Minibinder variants against a Streptomyces GNAT acetyltransferase

The target was a GNAT family acetyltransferase from Streptomyces sp. PsTaAH-137, possibly a single domain of the full protein. Its site consisted mainly of β-strands and neighbouring loops, which were faced by helices 3 and 4 of an 87-residue minibinder.

Target sequence: MNCGPNAIRTDTVGTTGLLAVERKESRDVIGYCGLIDTGRGATGEPEIAFELLKRSQRRGYATEASLAVLEWARSSGYERLWATVWDWNTASRRVLAKIGFTETDRKEVDPVRGTTLFVTLRL

Starting binder: QNPPLEPKDVKALVELLEKGGVTGDELVERAKNLAEKSSEFKEYYRSVKYVIPVAKELGPEAEERALRRLKFSLRQLVKELEKKQNQ

Modelled complex:
Amino acid sequence: MNCGPNAIRTDTVGTTGLLAVERKESRDVIGYCGLIDTGRGATGEPEIAFELLKRSQRRGYATEASLAVLEWARSSGYERLWATVWDWNTASRRVLAKIGFTETDRKEVDPVRGTTLFVTLRL
Amino acid sequence: QNPPLEPKDVKALVELLEKGGVTGDELVERAKNLAEKSSEFKEYYRSVKYVIPVAKELGPEAEERALRRLKFSLRQLVKELEKKQNQ
Repeated sequence: MNCGPNAIRTDTVGTTGLLAVERKESRDVIGYCGLIDTGRGATGEPEIAFELLKRSQRRGYATEASLAVLEWARSSGYERLWATVWDWNTASRRVLAKIGFTETDRKEVDPVRGTTLFVTLRL
Repeated sequence: QNPPLEPKDVKALVELLEKGGVTGDELVERAKNLAEKSSEFKEYYRSVKYVIPVAKELGPEAEERALRRLKFSLRQLVKELEKKQNQ
């Protein structure tokens, strides 16, 4: 279990803010992390999202990838990012909290699928 | 010595994605063609080439989200290219 010791390539985030999450040791791409404009927030306040293949989750990769995208966003002049996450998705919630996102009052309830939490980070 | 990447060519890809109906495979093909024309686009093409297969493995909803992220990245590239032209 490895969080933060350069397990993935992050040099490819530098021009566009989208990271294909490539592990250095095995040289395979196991996910991606980037920004998305969902239309749910103010202009210039995009959402960050990461998605990893199931077998690669819970290994610190999402944290490392998200920190690289955050640094790109900061250097690119973004002042605030959002993220959305299911309330039951404890792994993603943990990553978001670890990288500095905080919960807001905004939620969207789906009686079948659960509650979408909106979290935010000022850069 | 490749010609410089023009904002108009990247904007064409953004417009295609905004209209909808573009598959991940179609985006990969179009990004490949643009990267062959202008080597400046090769980094973006590499991102598309690797992201789309992962998104497909995750499912069609994930592929749609991946296309939206790729569109966001194209818009950032347009902004960077337009800054370069104005210097």

All structures and binding effects here were computed, and only experiments could confirm them. Each variant was made from, and compared with, the parent sequence, meaning the best design up to that point.

1. Y50R replaced a helix 3 tyrosine that lay against target Val29. The mutation appeared to improve predicted binding and was carried forward. Arg50 rested on target Ala20 and formed a salt bridge with target Glu22, taking over from binder Arg46. Position 50 was probably better placed to reach that acid, despite the like charge of target Arg9 nearby.

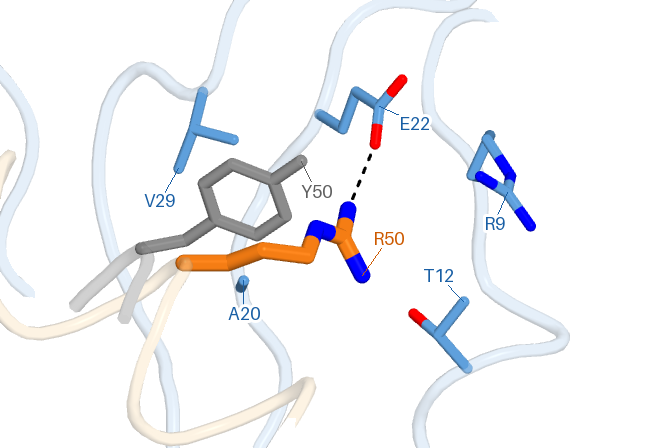
Y50R near target Arg9, Ala20, Glu22 and Val29, with the old side chain gray, the new one orange and target residues blue. Here and below, any dashes link polar atoms that lie close in one sampled model; only those that persist from model to model count as bonds in the text.

2. R69W replaced a helix 4 arginine that stretched across target Leu18, Tyr32, Gly34 and Ile36. With it in place, the modelled target was engaged far worse than by the parent sequence. Tryptophan kept much of this packing, but a rigid, neutral ring was probably a poor substitute for a flexible, positive side chain near target Glu51.

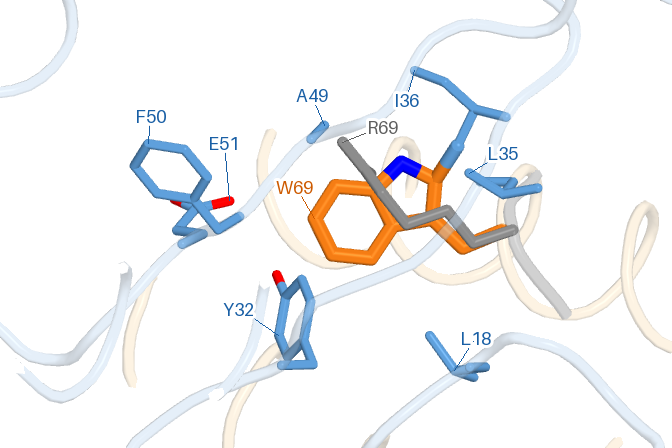
R69W with target Leu18, Tyr32, Ile36 and Glu51.

3. Q76F changed a helix 4 glutamine that touched target Trp72 and hydrogen-bonded to target Tyr78. This variant was predicted to bind about as strongly as the parent sequence and was not kept. Phenylalanine contacted both aromatic residues and target Ser76, so added packing may have offset the lost hydrogen bond.

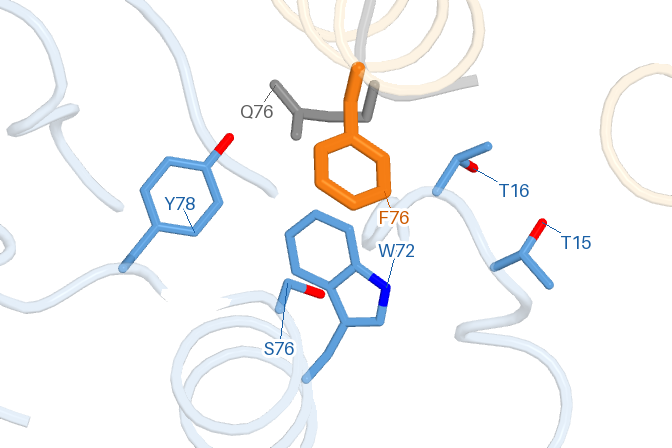
Q76F with target Trp72, Ser76 and Tyr78.

4. R65I removed a helix 4 arginine that formed a salt bridge with target Glu51. According to the structural model, it greatly decreased binding. Isoleucine only grazed target Ile36, and the likely cost was leaving the glutamate without this charged partner.

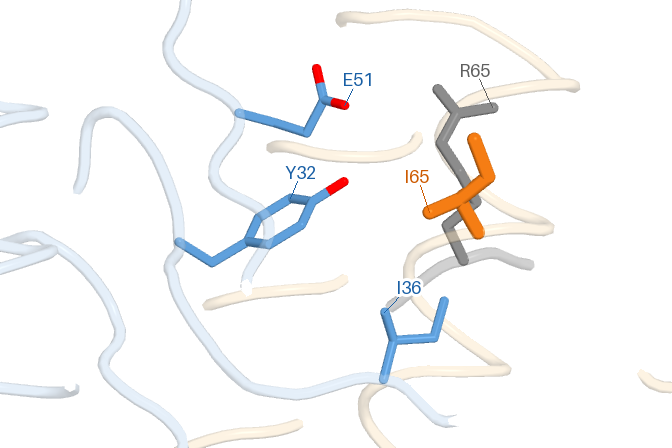
R65I with target Tyr32, Ile36 and Glu51.

5. E57Y and A66L were made together. Glu57 in helix 3 had touched target Leu53 and paired with target Arg55, while Ala66 in helix 4 sat against target Tyr32. With both present, the binder's hold was expected to loosen. The larger residues kept those packing partners without finding new ones, and the salt bridge disappeared. Added bulk or lost charge could have been responsible.

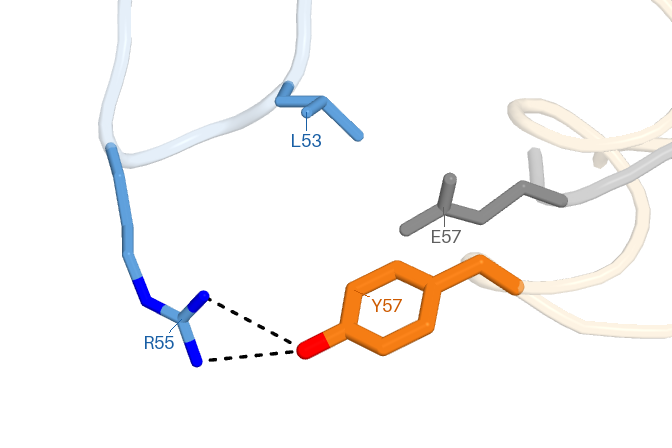
E57Y with target Leu53 and Arg55.

6. Y44D replaced a helix 3 tyrosine resting on target Thr16. It appeared to impair predicted binding. Aspartate made no lasting contact, the binder shifted, and the hydrogen bonds from binder Glu43 to target Thr15 were lost. The short side chain probably could not reach this target loop.

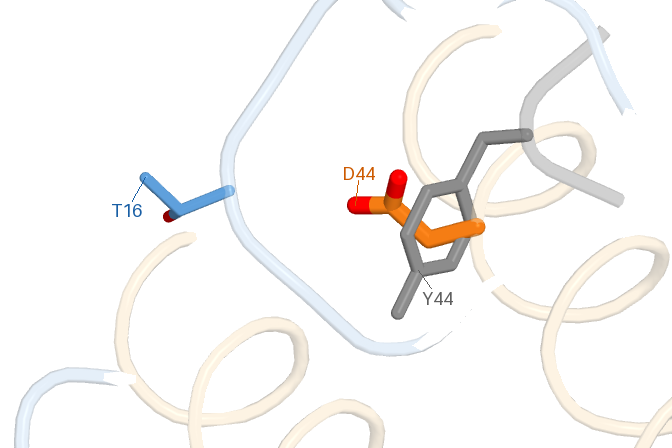
Y44D with target Thr16.

7. S73D changed a helix 4 serine that hydrogen-bonded to the backbone of target Thr16. The target was engaged far worse in the model than by the parent sequence. Aspartate still touched Thr16 but made no hydrogen bond. A carboxylate normally cannot donate one as a hydroxyl can, and its charge may have been costly so close to the loop.

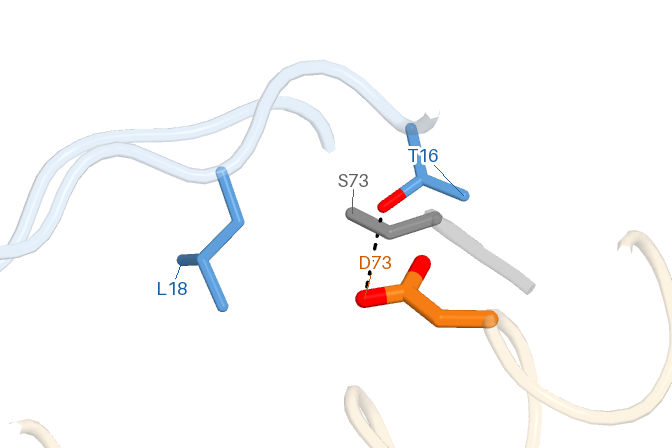
S73D with target Thr16 and Leu18.

8. E43S and R65Y replaced the helix 3 glutamate that hydrogen-bonded to target Thr15 and the arginine paired with target Glu51. This binder was predicted to bind much more weakly than the parent sequence. Ser43 hardly reached Thr15, and Tyr65 lay against target Ile36. The effects could not be separated, but the result matched variant 4 in suggesting that packing did not replace the charge at position 65.

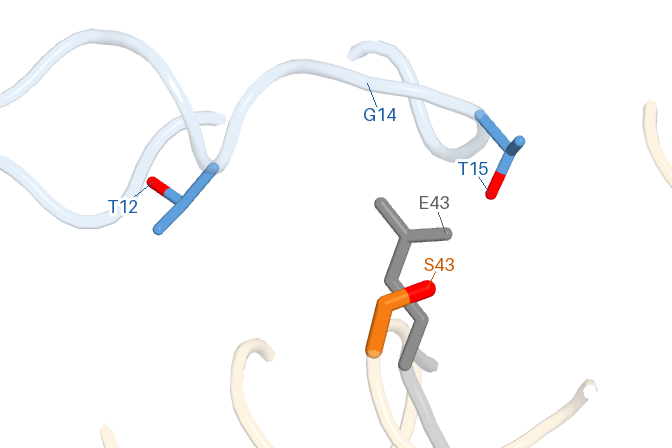
E43S with target Thr12, Gly14 and Thr15.

9. E57Y was made alone, again replacing the glutamate that contacted target Leu53 and Arg55. According to the structural model, it sharply decreased binding. Tyrosine stayed on Leu53 without the salt bridge, and binder Glu43 lost its hydrogen bonds to target Thr15, suggesting that the ring disturbed how helix 3 sat. The contacts did not explain why the penalty was milder with A66L in variant 5.

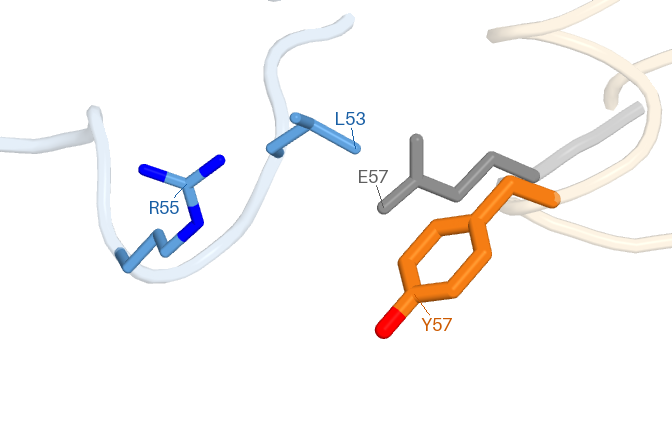
E57Y with target Leu53 and Arg55.

10. R50Q and A62I were combined. Arg50 had paired with target Glu22, and the backbone of Ala62 in helix 4 had hydrogen-bonded to target Tyr32. With both present, the hold was expected to loosen greatly. Gln50 still touched target Ala20 but lost the salt bridge, while Ile62 met target Glu51 and lost the backbone bond. The binder shifted, and either mutation could have contributed.

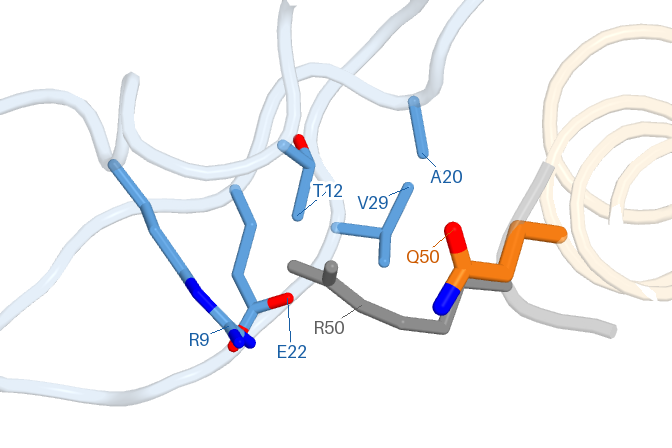
R50Q with target Arg9, Ala20 and Glu22.

11. Y44A and A62I replaced the tyrosine on target Thr16 and the alanine beside target Tyr32. The pair appeared to impair predicted binding. Ala44 had no stable partner, Ile62 leaned on Tyr32 without the hydrogen bond, and the binder again moved. Lost reach at position 44 and crowding at position 62 were both plausible causes.

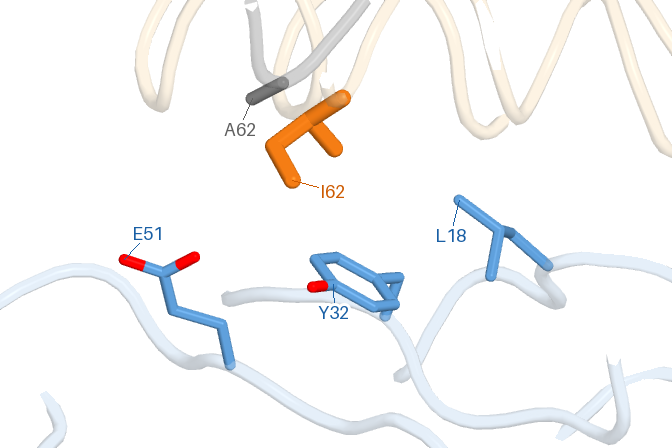
A62I with target Leu18, Tyr32 and Glu51.

12. K71L changed a helix 4 lysine that had no consistent contact with the target. With it in place, the modelled target was engaged better than by the parent sequence, and the mutation was carried forward. Leu71 made no steady contact either. However, binder Arg46 and Arg50 now reached target Asp11, and binder Ser47 hydrogen-bonded to the backbone of target Leu18, while binder Glu43 and Tyr44 lost their grip on target Thr15 and Thr16. The effect was presumably indirect, perhaps through how the binder's helices packed together.

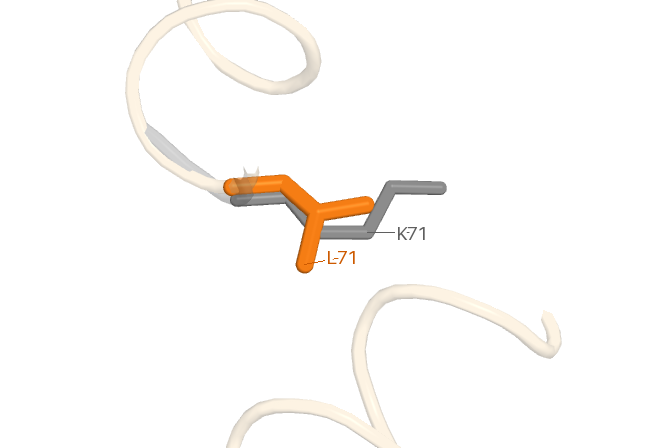
K71L, with the old binder laid onto the new pose and no target residue close enough to draw.

13. E57A and S73T altered the glutamate contacting target Leu53 and Arg55, and the serine that now only brushed target Gly17, Leu18 and Ile36. This variant was predicted to bind about as strongly as the parent sequence and was not kept. Both new residues made only light contacts. Unless the mutations offset each other, the Arg55 salt bridge was dispensable here, which pointed to bulk as part of the problem with E57Y. Threonine probably suited position 73 by remaining small and neutral.

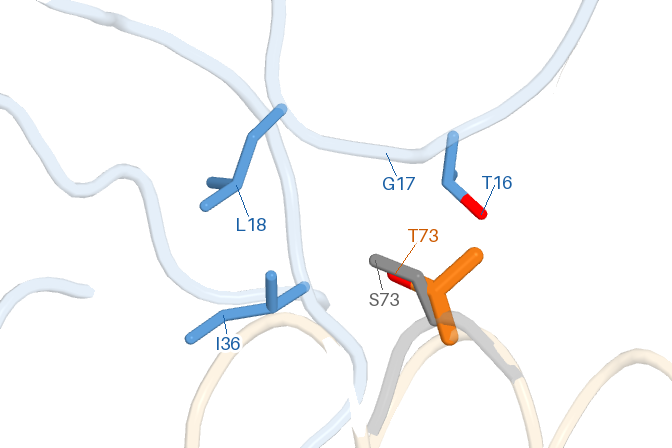
S73T with target Thr16, Gly17, Leu18 and Ile36.

14. A62H enlarged an alanine that by now only grazed target Glu51. According to the structural model, it decreased binding. Histidine touched Glu51 and hydrogen-bonded to target Tyr32, but the binder shifted, breaking the salt bridge from binder Arg50 to target Asp11 and the bond from binder Ser47 to target Leu18. As with isoleucine, a larger residue here seemed to displace the binder.

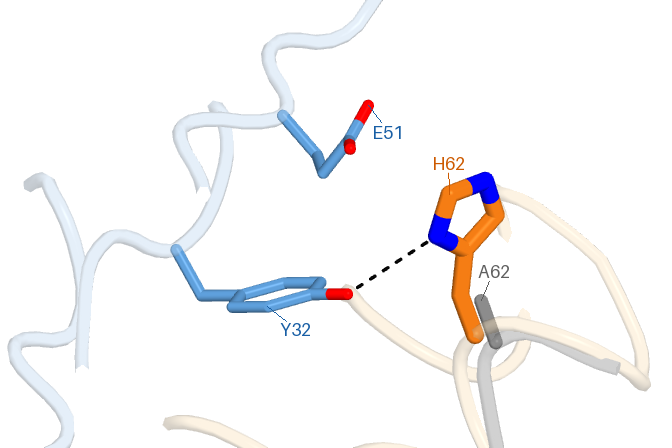
A62H with target Tyr32 and Glu51, the old binder laid onto the new pose.

15. E43P replaced a glutamate left in only slight contact with target Thr15. With it present, the hold was expected to loosen. Proline settled against Thr15 and binder Tyr44 returned to that loop, but binder Arg46 and Arg50 both lost target Asp11. Proline's constrained backbone may have altered this part of helix 3, trading salt bridges for less useful contacts.

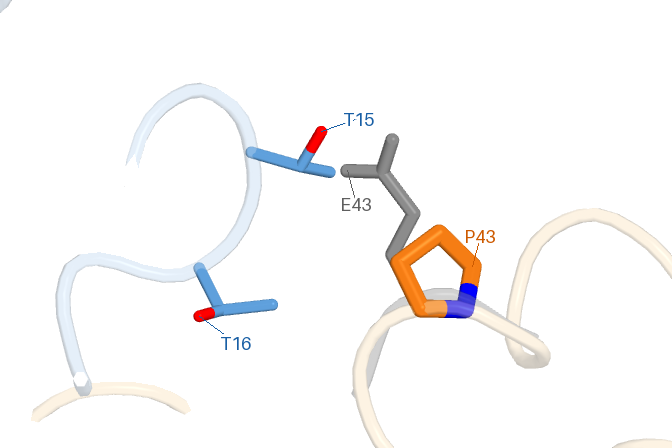
E43P with target Thr15 and Thr16, the old binder laid onto the new pose.

16. S47Q and V54L enlarged two helix 3 residues. Ser47 had hydrogen-bonded to the backbone of target Leu18, and Val54 had nestled among target Val29, Ile30, Gly31 and Leu53. The pair appeared to impair predicted binding severely. Leu54 kept the same neighbours, whereas Gln47 bonded to the backbone of target Ala20 instead. The binder moved and lost its salt bridges to target Asp11, suggesting that at least one position lacked room for a longer side chain.

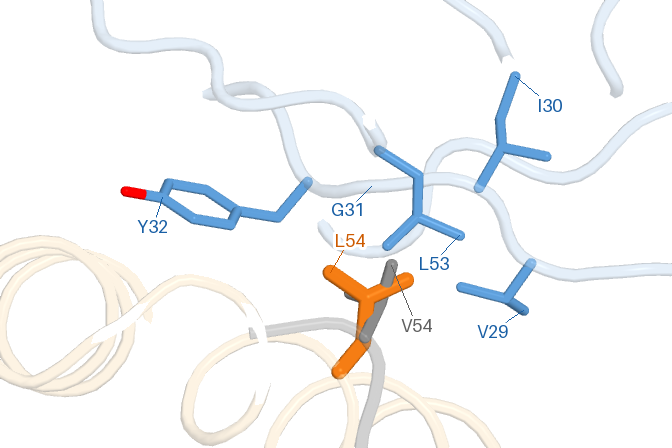
V54L with target Val29, Ile30, Gly31 and Leu53.

17. V51A trimmed a helix 3 valine that sat against target Leu18 and Tyr32. The modelled target was engaged far worse than by the parent sequence. Alanine touched target Ala20 instead, the binder shifted, and the salt bridges to target Asp11 broke. Valine's branched side chain probably filled a hydrophobic space that held the helix in position.

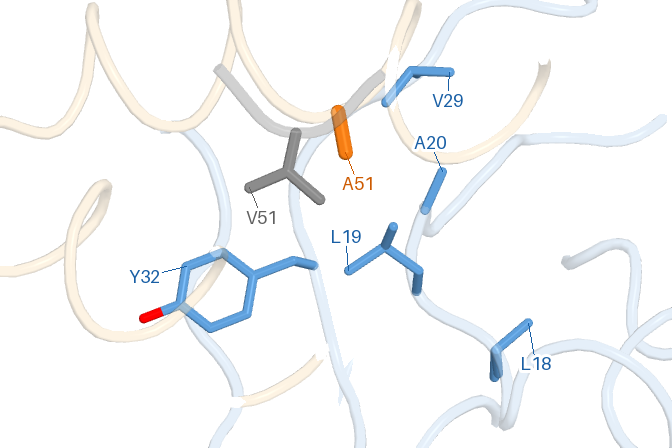
V51A with target Leu18, Ala20 and Tyr32.

18. Q1N shortened the binder's N-terminal residue, which lay in a loop with no regular target contact. This variant was predicted to bind about as strongly as the parent sequence and was not kept. Asparagine also stayed off the interface. The salt bridge from binder Arg46 to target Asp11 dropped out, suggesting that this pairing alone mattered little.

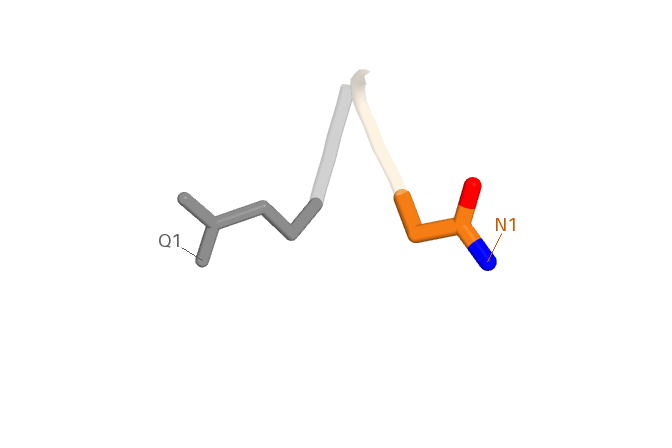
Q1N, with no target residue close enough to draw.

19. Y44K and L58A both changed helix 3. Tyr44 no longer had a steady target contact, while Leu58 lay against target Glu51 and Leu53. According to the structural model, the pair increased binding, and both were kept. Lys44 hydrogen-bonded to the backbone of target Thr16, and Ala58 only brushed Leu53. Lysine had the reach and the donor group that aspartate and alanine lacked, and the smaller residue at 58 may have eased crowding near Glu51. Neither mutation was tested alone.

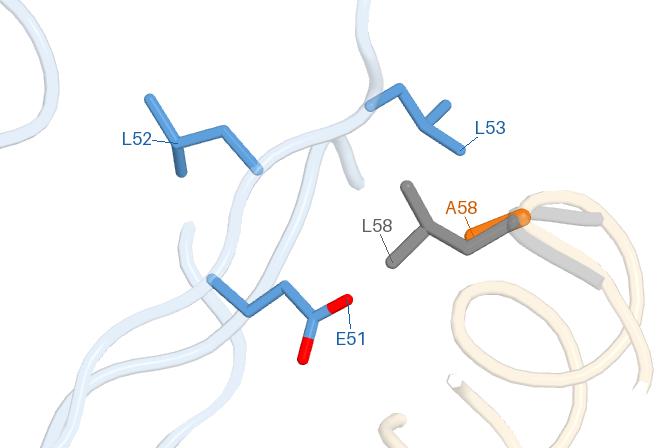
L58A with target Glu51, Leu52 and Leu53.

Variant 19 was the best design overall, carrying Y44K, Y50R, L58A and K71L. It was predicted to bind far better than the starting binder, and its interface was modelled with confidence.

Final binder: QNPPLEPKDVKALVELLEKGGVTGDELVERAKNLAEKSSEFKEKYRSVKRVIPVAKEAGPEAEERALRRLLFSLRQLVKELEKKQNQ

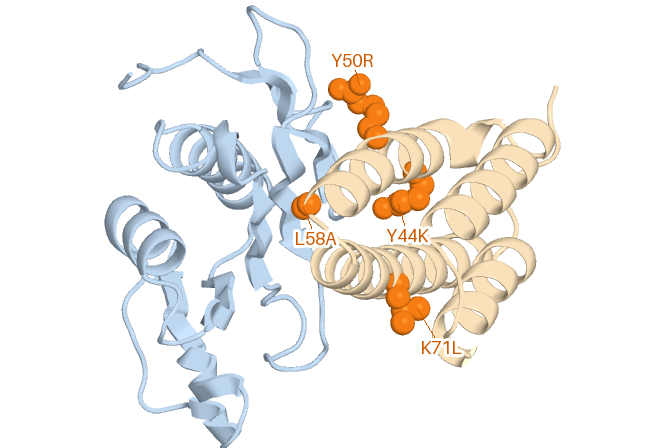
The final complex, with the target pale blue, the binder pale orange and side chains that differ from the start shown as orange spheres.

For this target, the predictions favored arginines facing the acidic residues around a hydrophobic centre. Binder Arg50 paired with target Asp11 and Glu22, with support from Arg46 at Asp11. Binder Arg65 and Arg69 paired with target Glu51, and Arg69 also lay across target Leu18, Tyr32 and Ile36. In the centre, the models favored valine at binder position 51, against target Leu18 and Tyr32. Binder Val54, Ala66, Leu70 and Phe72 completed the packing, although none was varied alone.

Along the target backbone, the preferred design used Lys44 and Ser47 to hydrogen-bond to target Thr16 and Leu18. It also had alanine at 58 and, away from the interface, leucine at 71. The predictions favored alanine at binder position 62 and a small neutral residue at 73, and they tolerated phenylalanine at 76. They argued against neutral replacements for Arg65 or Arg69, aspartate at 44 or 73, proline at 43, tyrosine at 57, bulk at 62, shrinking Val51, and enlarging positions 47 and 54 together.